Side-chain changes in a nanobody against a Fido domain-containing protein

Our target is a bacterial Fido domain-containing protein, with this sequence: MADKLFYLTVQDVLWINRQIVRRDTTFQFAKLEEATFYQYAYGDSHELLAQASRFLKGFLKMAPLGEGNEATAFVATMAFLSINGHTTTLRGEEAADWFRNLQDPRPALESVARPHPHGELHEVKPNVREHIANVLVRYAPAVEKLALATA

We start from this nanobody, numbered straight along its chain and not by an antibody scheme: EVQLVESGGGLVQPGGSLRLSCAASGVTSGTIYVGWFRQAPGKGREFVATHELDGSDARTNYADSVKGRFTISRDNAGNSVYLQMNSLRAEDTAVYYCLFVILLSPIESDFRLYWGQGTQVTVSS

Predicted starting complex, target first:
Amino acid sequence: MADKLFYLTVQDVLWINRQIVRRDTTFQFAKLEEATFYQYAYGDSHELLAQASRFLKGFLKMAPLGEGNEATAFVATMAFLSINGHTTTLRGEEAADWFRNLQDPRPALESVARPHPHGELHEVKPNVREHIANVLVRYAPAVEKLALATA
Amino acid sequence: EVQLVESGGGLVQPGGSLRLSCAASGVTSGTIYVGWFRQAPGKGREFVATHELDGSDARTNYADSVKGRFTISRDNAGNSVYLQMNSLRAEDTAVYYCLFVILLSPIESDFRLYWGQGTQVTVSS
């Protein structure tokens, strides 16, 4: 039975970035749209963690936003997992170090991602903005560290 | 202007209890999450507990290391959040920070995270 995945929109990614940098940032729409589409199945990337890995790698390589690409990529990846019923074992500021020290996103995501323990969320459809808010709260120290430029 | 002040920290023996309080001022409405984080010496801030306030059935979440020992609670009338800490251990020694998440615009669903200054908890024999 094929599982249906839910995806972030370009507007969700922009909203994430605004919550992190708290101002308008420059971007080219076509570039941001392409970076966001790395979520979708393509080639050998046709299940959640493969798709999340492709998104993370592609988004960071493209760096489509004027600022906050690293923190935005982190939050968007965690939100993509969250709207599809997955959380991580990462708890705090160490998630920023984990993220910055990634060599290969696929094994890194596999090492920390877990199905949500109970799945007591009785949503007929996921409330994407609620999931993003939960991610921003859960990983707040890591997000704050990632939002500081690598100096 | 939102301001958060933690209190209730101090020195306590292993097995003891403390109750942390966080008083929020400048908040009229719009709080959707409250929580506690901590920072142990030489480590980064880590999640301790959160209390969701948006929804029909408020949810609480705890770090595995504190489940069964710590309880988060809130006083709606006072704009305060609490952390009851029982059966304290040396590894609970940290600066504890409260967190309020406040919805700024329900139409755009914009929100802002506000942190307290922190209160020191030291568990020592």

Every structure here, and the effect of every change, comes from computer prediction and not from measurement.

We begin with Y33N/E52V. The binder's Tyr33, in CDR1, hydrogen-bonds to target Asn134 and rests against both it and Val137. Its Glu52, in CDR2, sits near another negative charge, target Glu130. The pair is predicted to bind far worse, and no reliable structure of the complex emerges. Losing the aromatic ring may cost more than removing the repulsion gains, but we cannot separate the two changes.

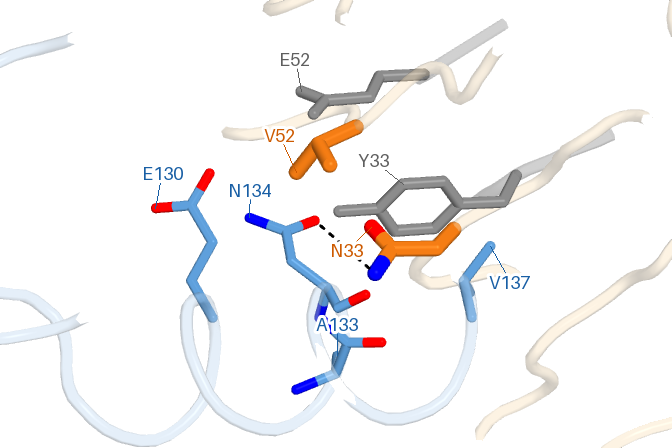
Y33N/E52V, with old side chains in gray, new ones in orange, and target Glu130, Ala133, Asn134 and Val137 in blue. In every panel, a dashed line is a polar contact in that particular model; the text counts only contacts that most of the models share.

Next comes L99F in CDR3, where the leucine only grazes target Val137. Predicted binding is sharply reduced, and the binder's position becomes uncertain. So faint a contact explains little, although there may be no room for a rigid ring here.

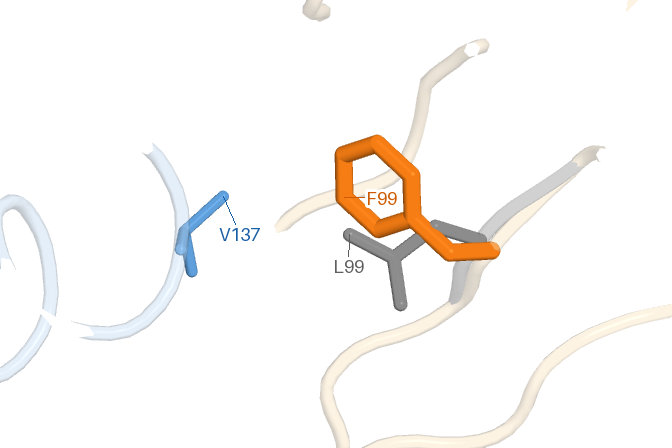
L99F, overlaid on the earlier pose, with target Val137.

Y33G removes the side chain that meets target Asn134 and Val137. This ranks far lower than the starting design, with no dependable pose. Because the change stands alone, we can say that position 33 matters to the prediction. Glycine probably costs both the packing and the hydrogen bond, and may loosen the backbone too.

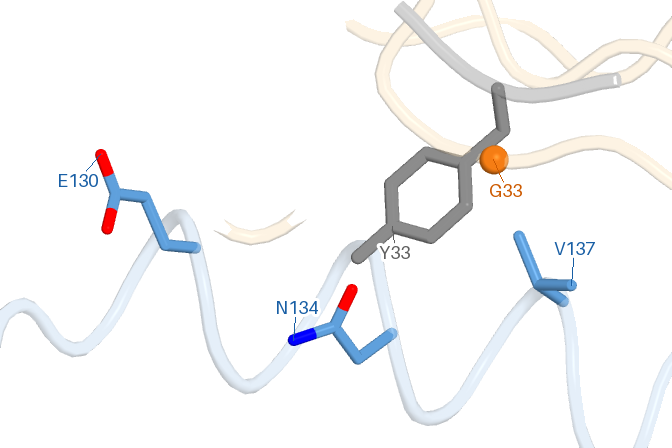
Y33G with target Glu130, Asn134 and Val137.

Now consider Y33G/F111L. Besides removing that tyrosine, it replaces CDR3's Phe111, whose ring lies against target Trp15, Ala133 and Leu136 while its backbone hydrogen-bonds to Gln19. The combination is predicted to weaken binding greatly, and the new contacts are unresolved. Leucine may cover this hydrophobic patch less well, but Y33G alone already causes a large drop, so we cannot assign F111L a share.

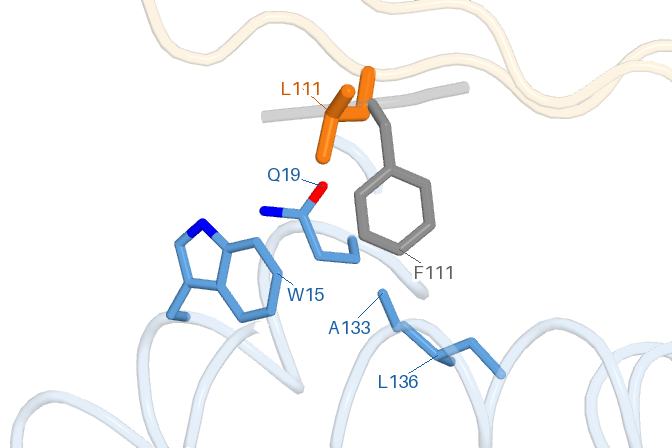
F111L, overlaid on the earlier pose, with target Trp15, Gln19, Ala133 and Leu136.

F111Y/R112S adds a hydroxyl to the ring on that same patch and shortens its CDR3 neighbor, Arg112, which lies against the similarly charged target Arg22. It is expected to hurt badly, and the binder cannot be placed with confidence. A hydroxyl could be awkward in nonpolar surroundings, or the arginine could be useful despite its charge.

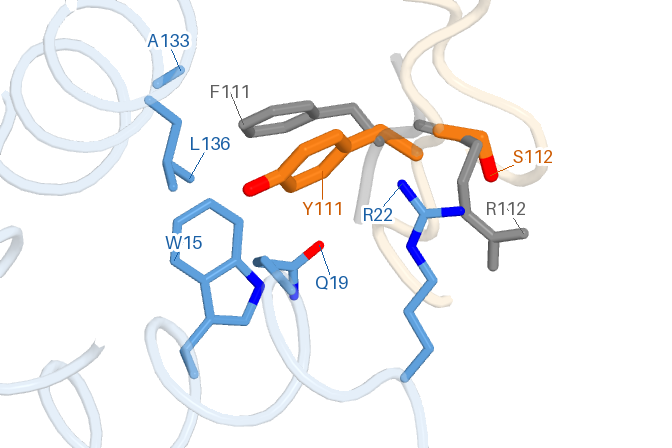
F111Y/R112S, overlaid on the earlier pose, with target Trp15, Gln19, Arg22, Ala133 and Leu136.

R112P changes only the arginine beside target Arg22. Predicted binding is reduced, with no trustworthy pose to inspect. Removing a like charge is evidently not enough, perhaps because proline also gives up the long side chain's packing and restricts the loop.

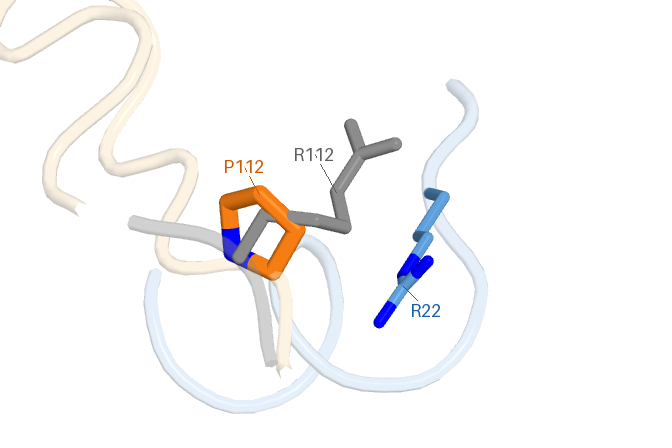
R112P, overlaid on the earlier pose, with target Arg22.

E108P puts a proline earlier in CDR3, where Glu108 hydrogen-bonds through its backbone to target Trp15. The variant ranks lower, and its contacts are uncertain. A backbone bond depends on the loop's local shape, which proline may distort.

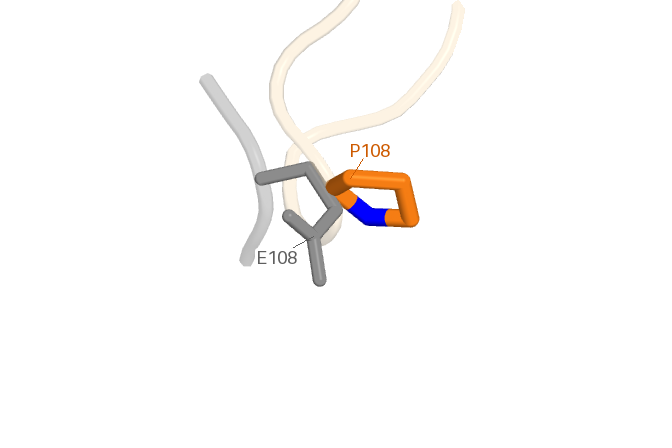
E108P, with no target residue near enough to be drawn.

With L113V, we trim a CDR3 leucine that lightly brushes target Arg22, Leu136 and Ala140. This is predicted to weaken binding, and leaves the pose in doubt. The shorter, beta-branched valine might lose that reach or alter the loop, though such light contacts offer little evidence.

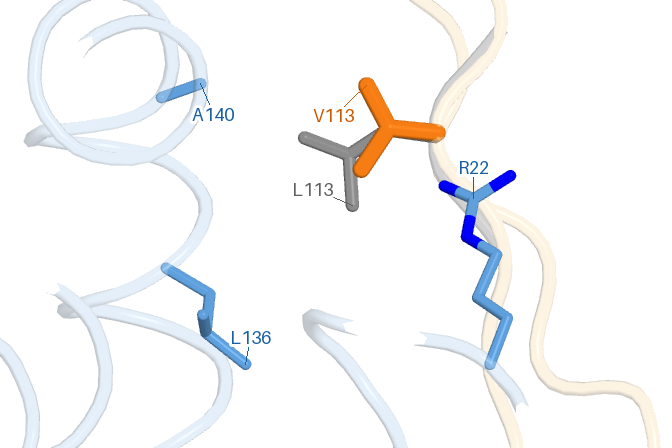
L113V, overlaid on the earlier pose, with target Arg22, Leu136 and Ala140.

R112G takes away the whole side chain next to target Arg22. The design is predicted to bind much worse, without a well-defined complex. Since proline and glycine both remove the repulsion and both rank lower, arginine probably contributes packing or supports the loop's shape. Glycine's flexibility might account for the larger loss.

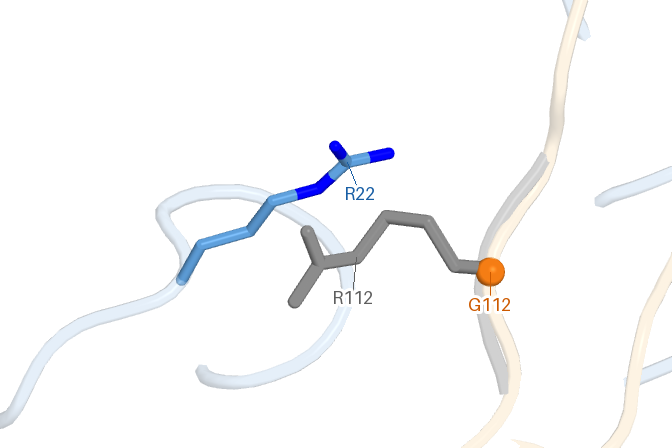
R112G, overlaid on the earlier pose, with target Arg22.

In S109V, the CDR3 serine resting against target Trp15 becomes larger and more hydrophobic. That is expected to hurt, and we get no reliable view of the new contacts. Valine can pack well against tryptophan, so the difficulty may be fitting its branched shape into this loop.

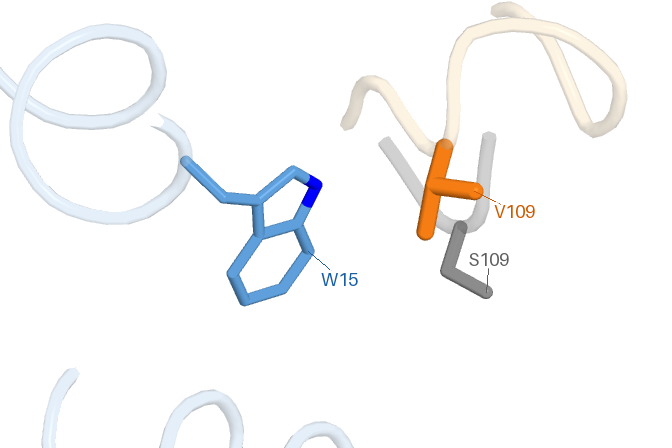
S109V with target Trp15.

R59F/R112Y exchanges two binder arginines for aromatics. Arg59, in CDR2, forms a salt bridge with target Glu130, and Arg112 touches target Arg22. Predicted binding is greatly reduced, and the pose is unsettled. The lost salt bridge, a disturbed CDR3, or both could be responsible. The starting design is still the running best.

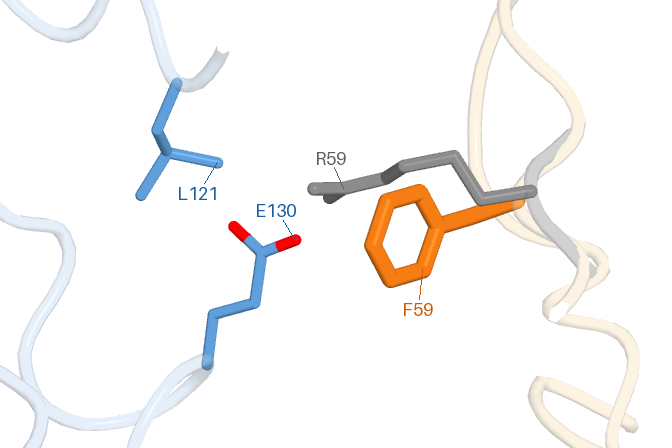
R59F, overlaid on the earlier pose, with target Leu121 and Glu130.

V101L/D110L brings two leucines into CDR3. Val101 touches target Val137, while Asp110 hydrogen-bonds to target Trp15 and Gln19 and forms a salt bridge with Arg18. This step is predicted to strengthen binding greatly, and it becomes the running best.

The binder shifts on the target. Its Leu101 now reaches target Ala133 and Leu136 as well as Val137, and its Leu110 lies along target Arg18 and Gln19. Binder Leu99 settles against target Val137, and the backbones of binder Glu108 and Ser109 gain hydrogen bonds to target Arg18 and Gln19, respectively. Fuller hydrophobic packing and a reseated loop plausibly outweigh the aspartate's polar bonds. Remember that arginine and glutamine have hydrocarbon stems that a leucine can lean on. Neither change is tested alone, and both are carried forward.

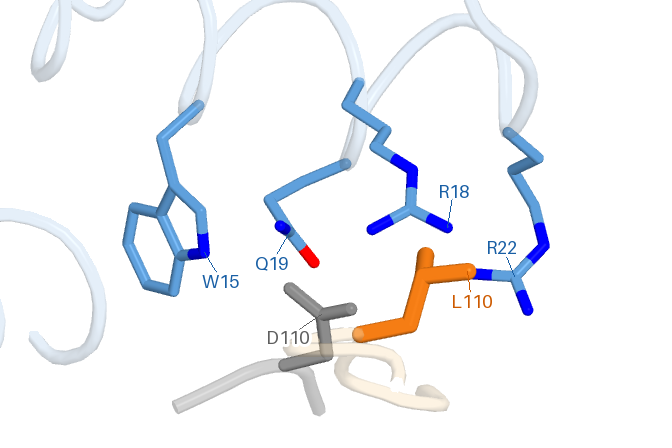
D110L with target Trp15, Arg18, Gln19 and Arg22.

On that background comes S109G, at a serine whose backbone now hydrogen-bonds to target Trp15 and Gln19. It ranks lower than the running best. Glycine keeps those bonds, but binder Leu110 loses its packing against target Gln19. A more flexible loop may hold the neighboring leucine less firmly, and the serine stays.

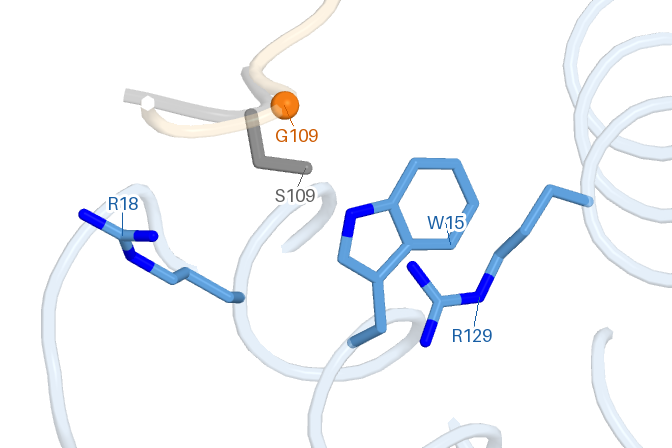
S109G with target Trp15, Arg18 and Arg129.

R59M/L113H alters CDR2 and CDR3 together. In the running best, Arg59 lies against target Leu121, and Leu113 against target Ala140. The variant is predicted to bind far worse and has no credible pose, so neither change is kept. Histidine may be too polar beside alanine, and methionine lacks arginine's charge and hydrogen-bond donors, but either could be the cause.

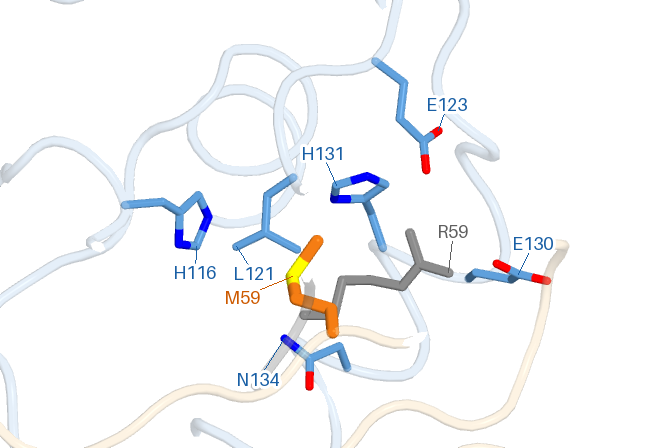
R59M, overlaid on the earlier pose, with target His116, Leu121, Glu123, Glu130, His131 and Asn134.

D54Y replaces a CDR2 aspartate that makes only glancing contact with target Glu130. Predicted binding is greatly improved, giving us a new running best. Tyr54 nestles against target Leu121, His131 and Asn134. Nearby, the backbone of binder Gly55 hydrogen-bonds to target Glu130, and binder Asp57 and Arg59 bond to the backbones of target His122 and Gly119, respectively.

CDR3 gives something up: Leu101 loses its packing with target Ala133, Phe111 its packing with target Trp15, and Glu108 its backbone bond to target Arg18. The likely explanation for the net gain is that the ring covers an underused surface and helps seat CDR2, while a negative charge near target Glu130 disappears.

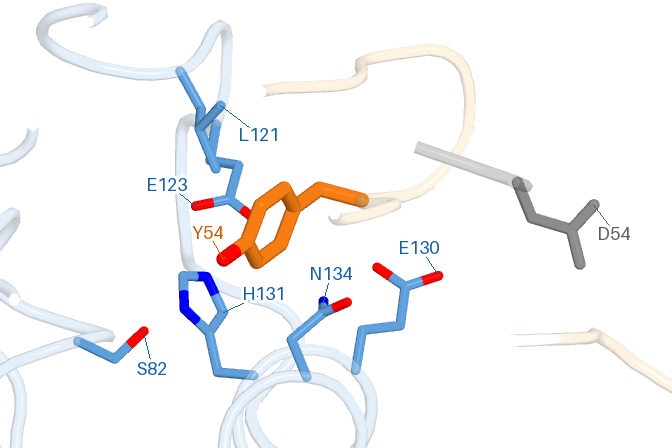
D54Y, with the old binder overlaid on the new pose, and target Ser82, Leu121, Glu123, Glu130, His131 and Asn134.

The best design overall carries D54Y/V101L/D110L and ranks far higher than the start, with a confidently predicted interface. Its sequence is: EVQLVESGGGLVQPGGSLRLSCAASGVTSGTIYVGWFRQAPGKGREFVATHELYGSDARTNYADSVKGRFTISRDNAGNSVYLQMNSLRAEDTAVYYCLFLILLSPIESLFRLYWGQGTQVTVSS

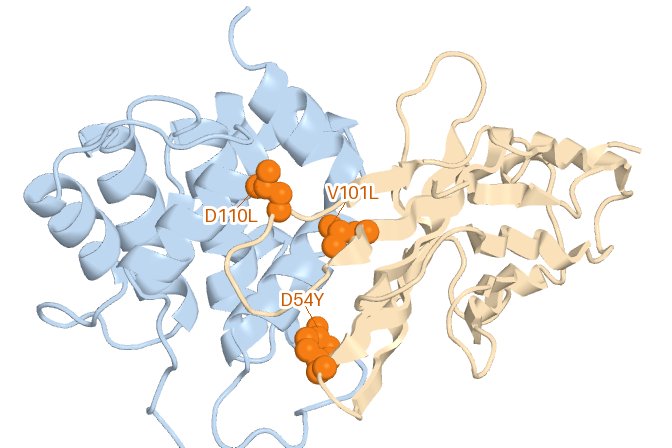
The whole final complex, with the target in pale blue, the binder in pale orange, and side chains that differ from the start as orange spheres.

So what does this target want from a binder? The predictions favor sizeable nonpolar and aromatic side chains against its helices. In CDR2, that means tyrosine at 54, facing target Leu121, His131 and Asn134, the one gain we can trace to a single change. In CDR3, it means leucines at 101 and 110, supported as a pair, the first on target Leu136 and Val137 and the second along target Arg18, Gln19 and Arg22.

They also favor keeping binder Tyr33 against target Ala133 and Asn134, leucines at 99 and 113, serine at 109 and arginine at 112, although the final contacts do not explain that arginine. Binder Phe111, on target Gln19 and Leu136, and binder Arg59, along the target loop from His116 to Leu121, look worth keeping, though neither is changed alone. Framework residues add contacts that go untested, including Arg45's salt bridges to target Glu93 and Glu144, and the packing of Phe37 and Trp115 around target Pro141.

What the predictions disfavor is glycine or proline at the loop positions tried, valine at 109 or 113, and phenylalanine at 99. They also caution us against judging by charge alone: every variant that removes the like charge at 112 ranks lower, while the step that gives up the salt bridge at 110 ranks far higher.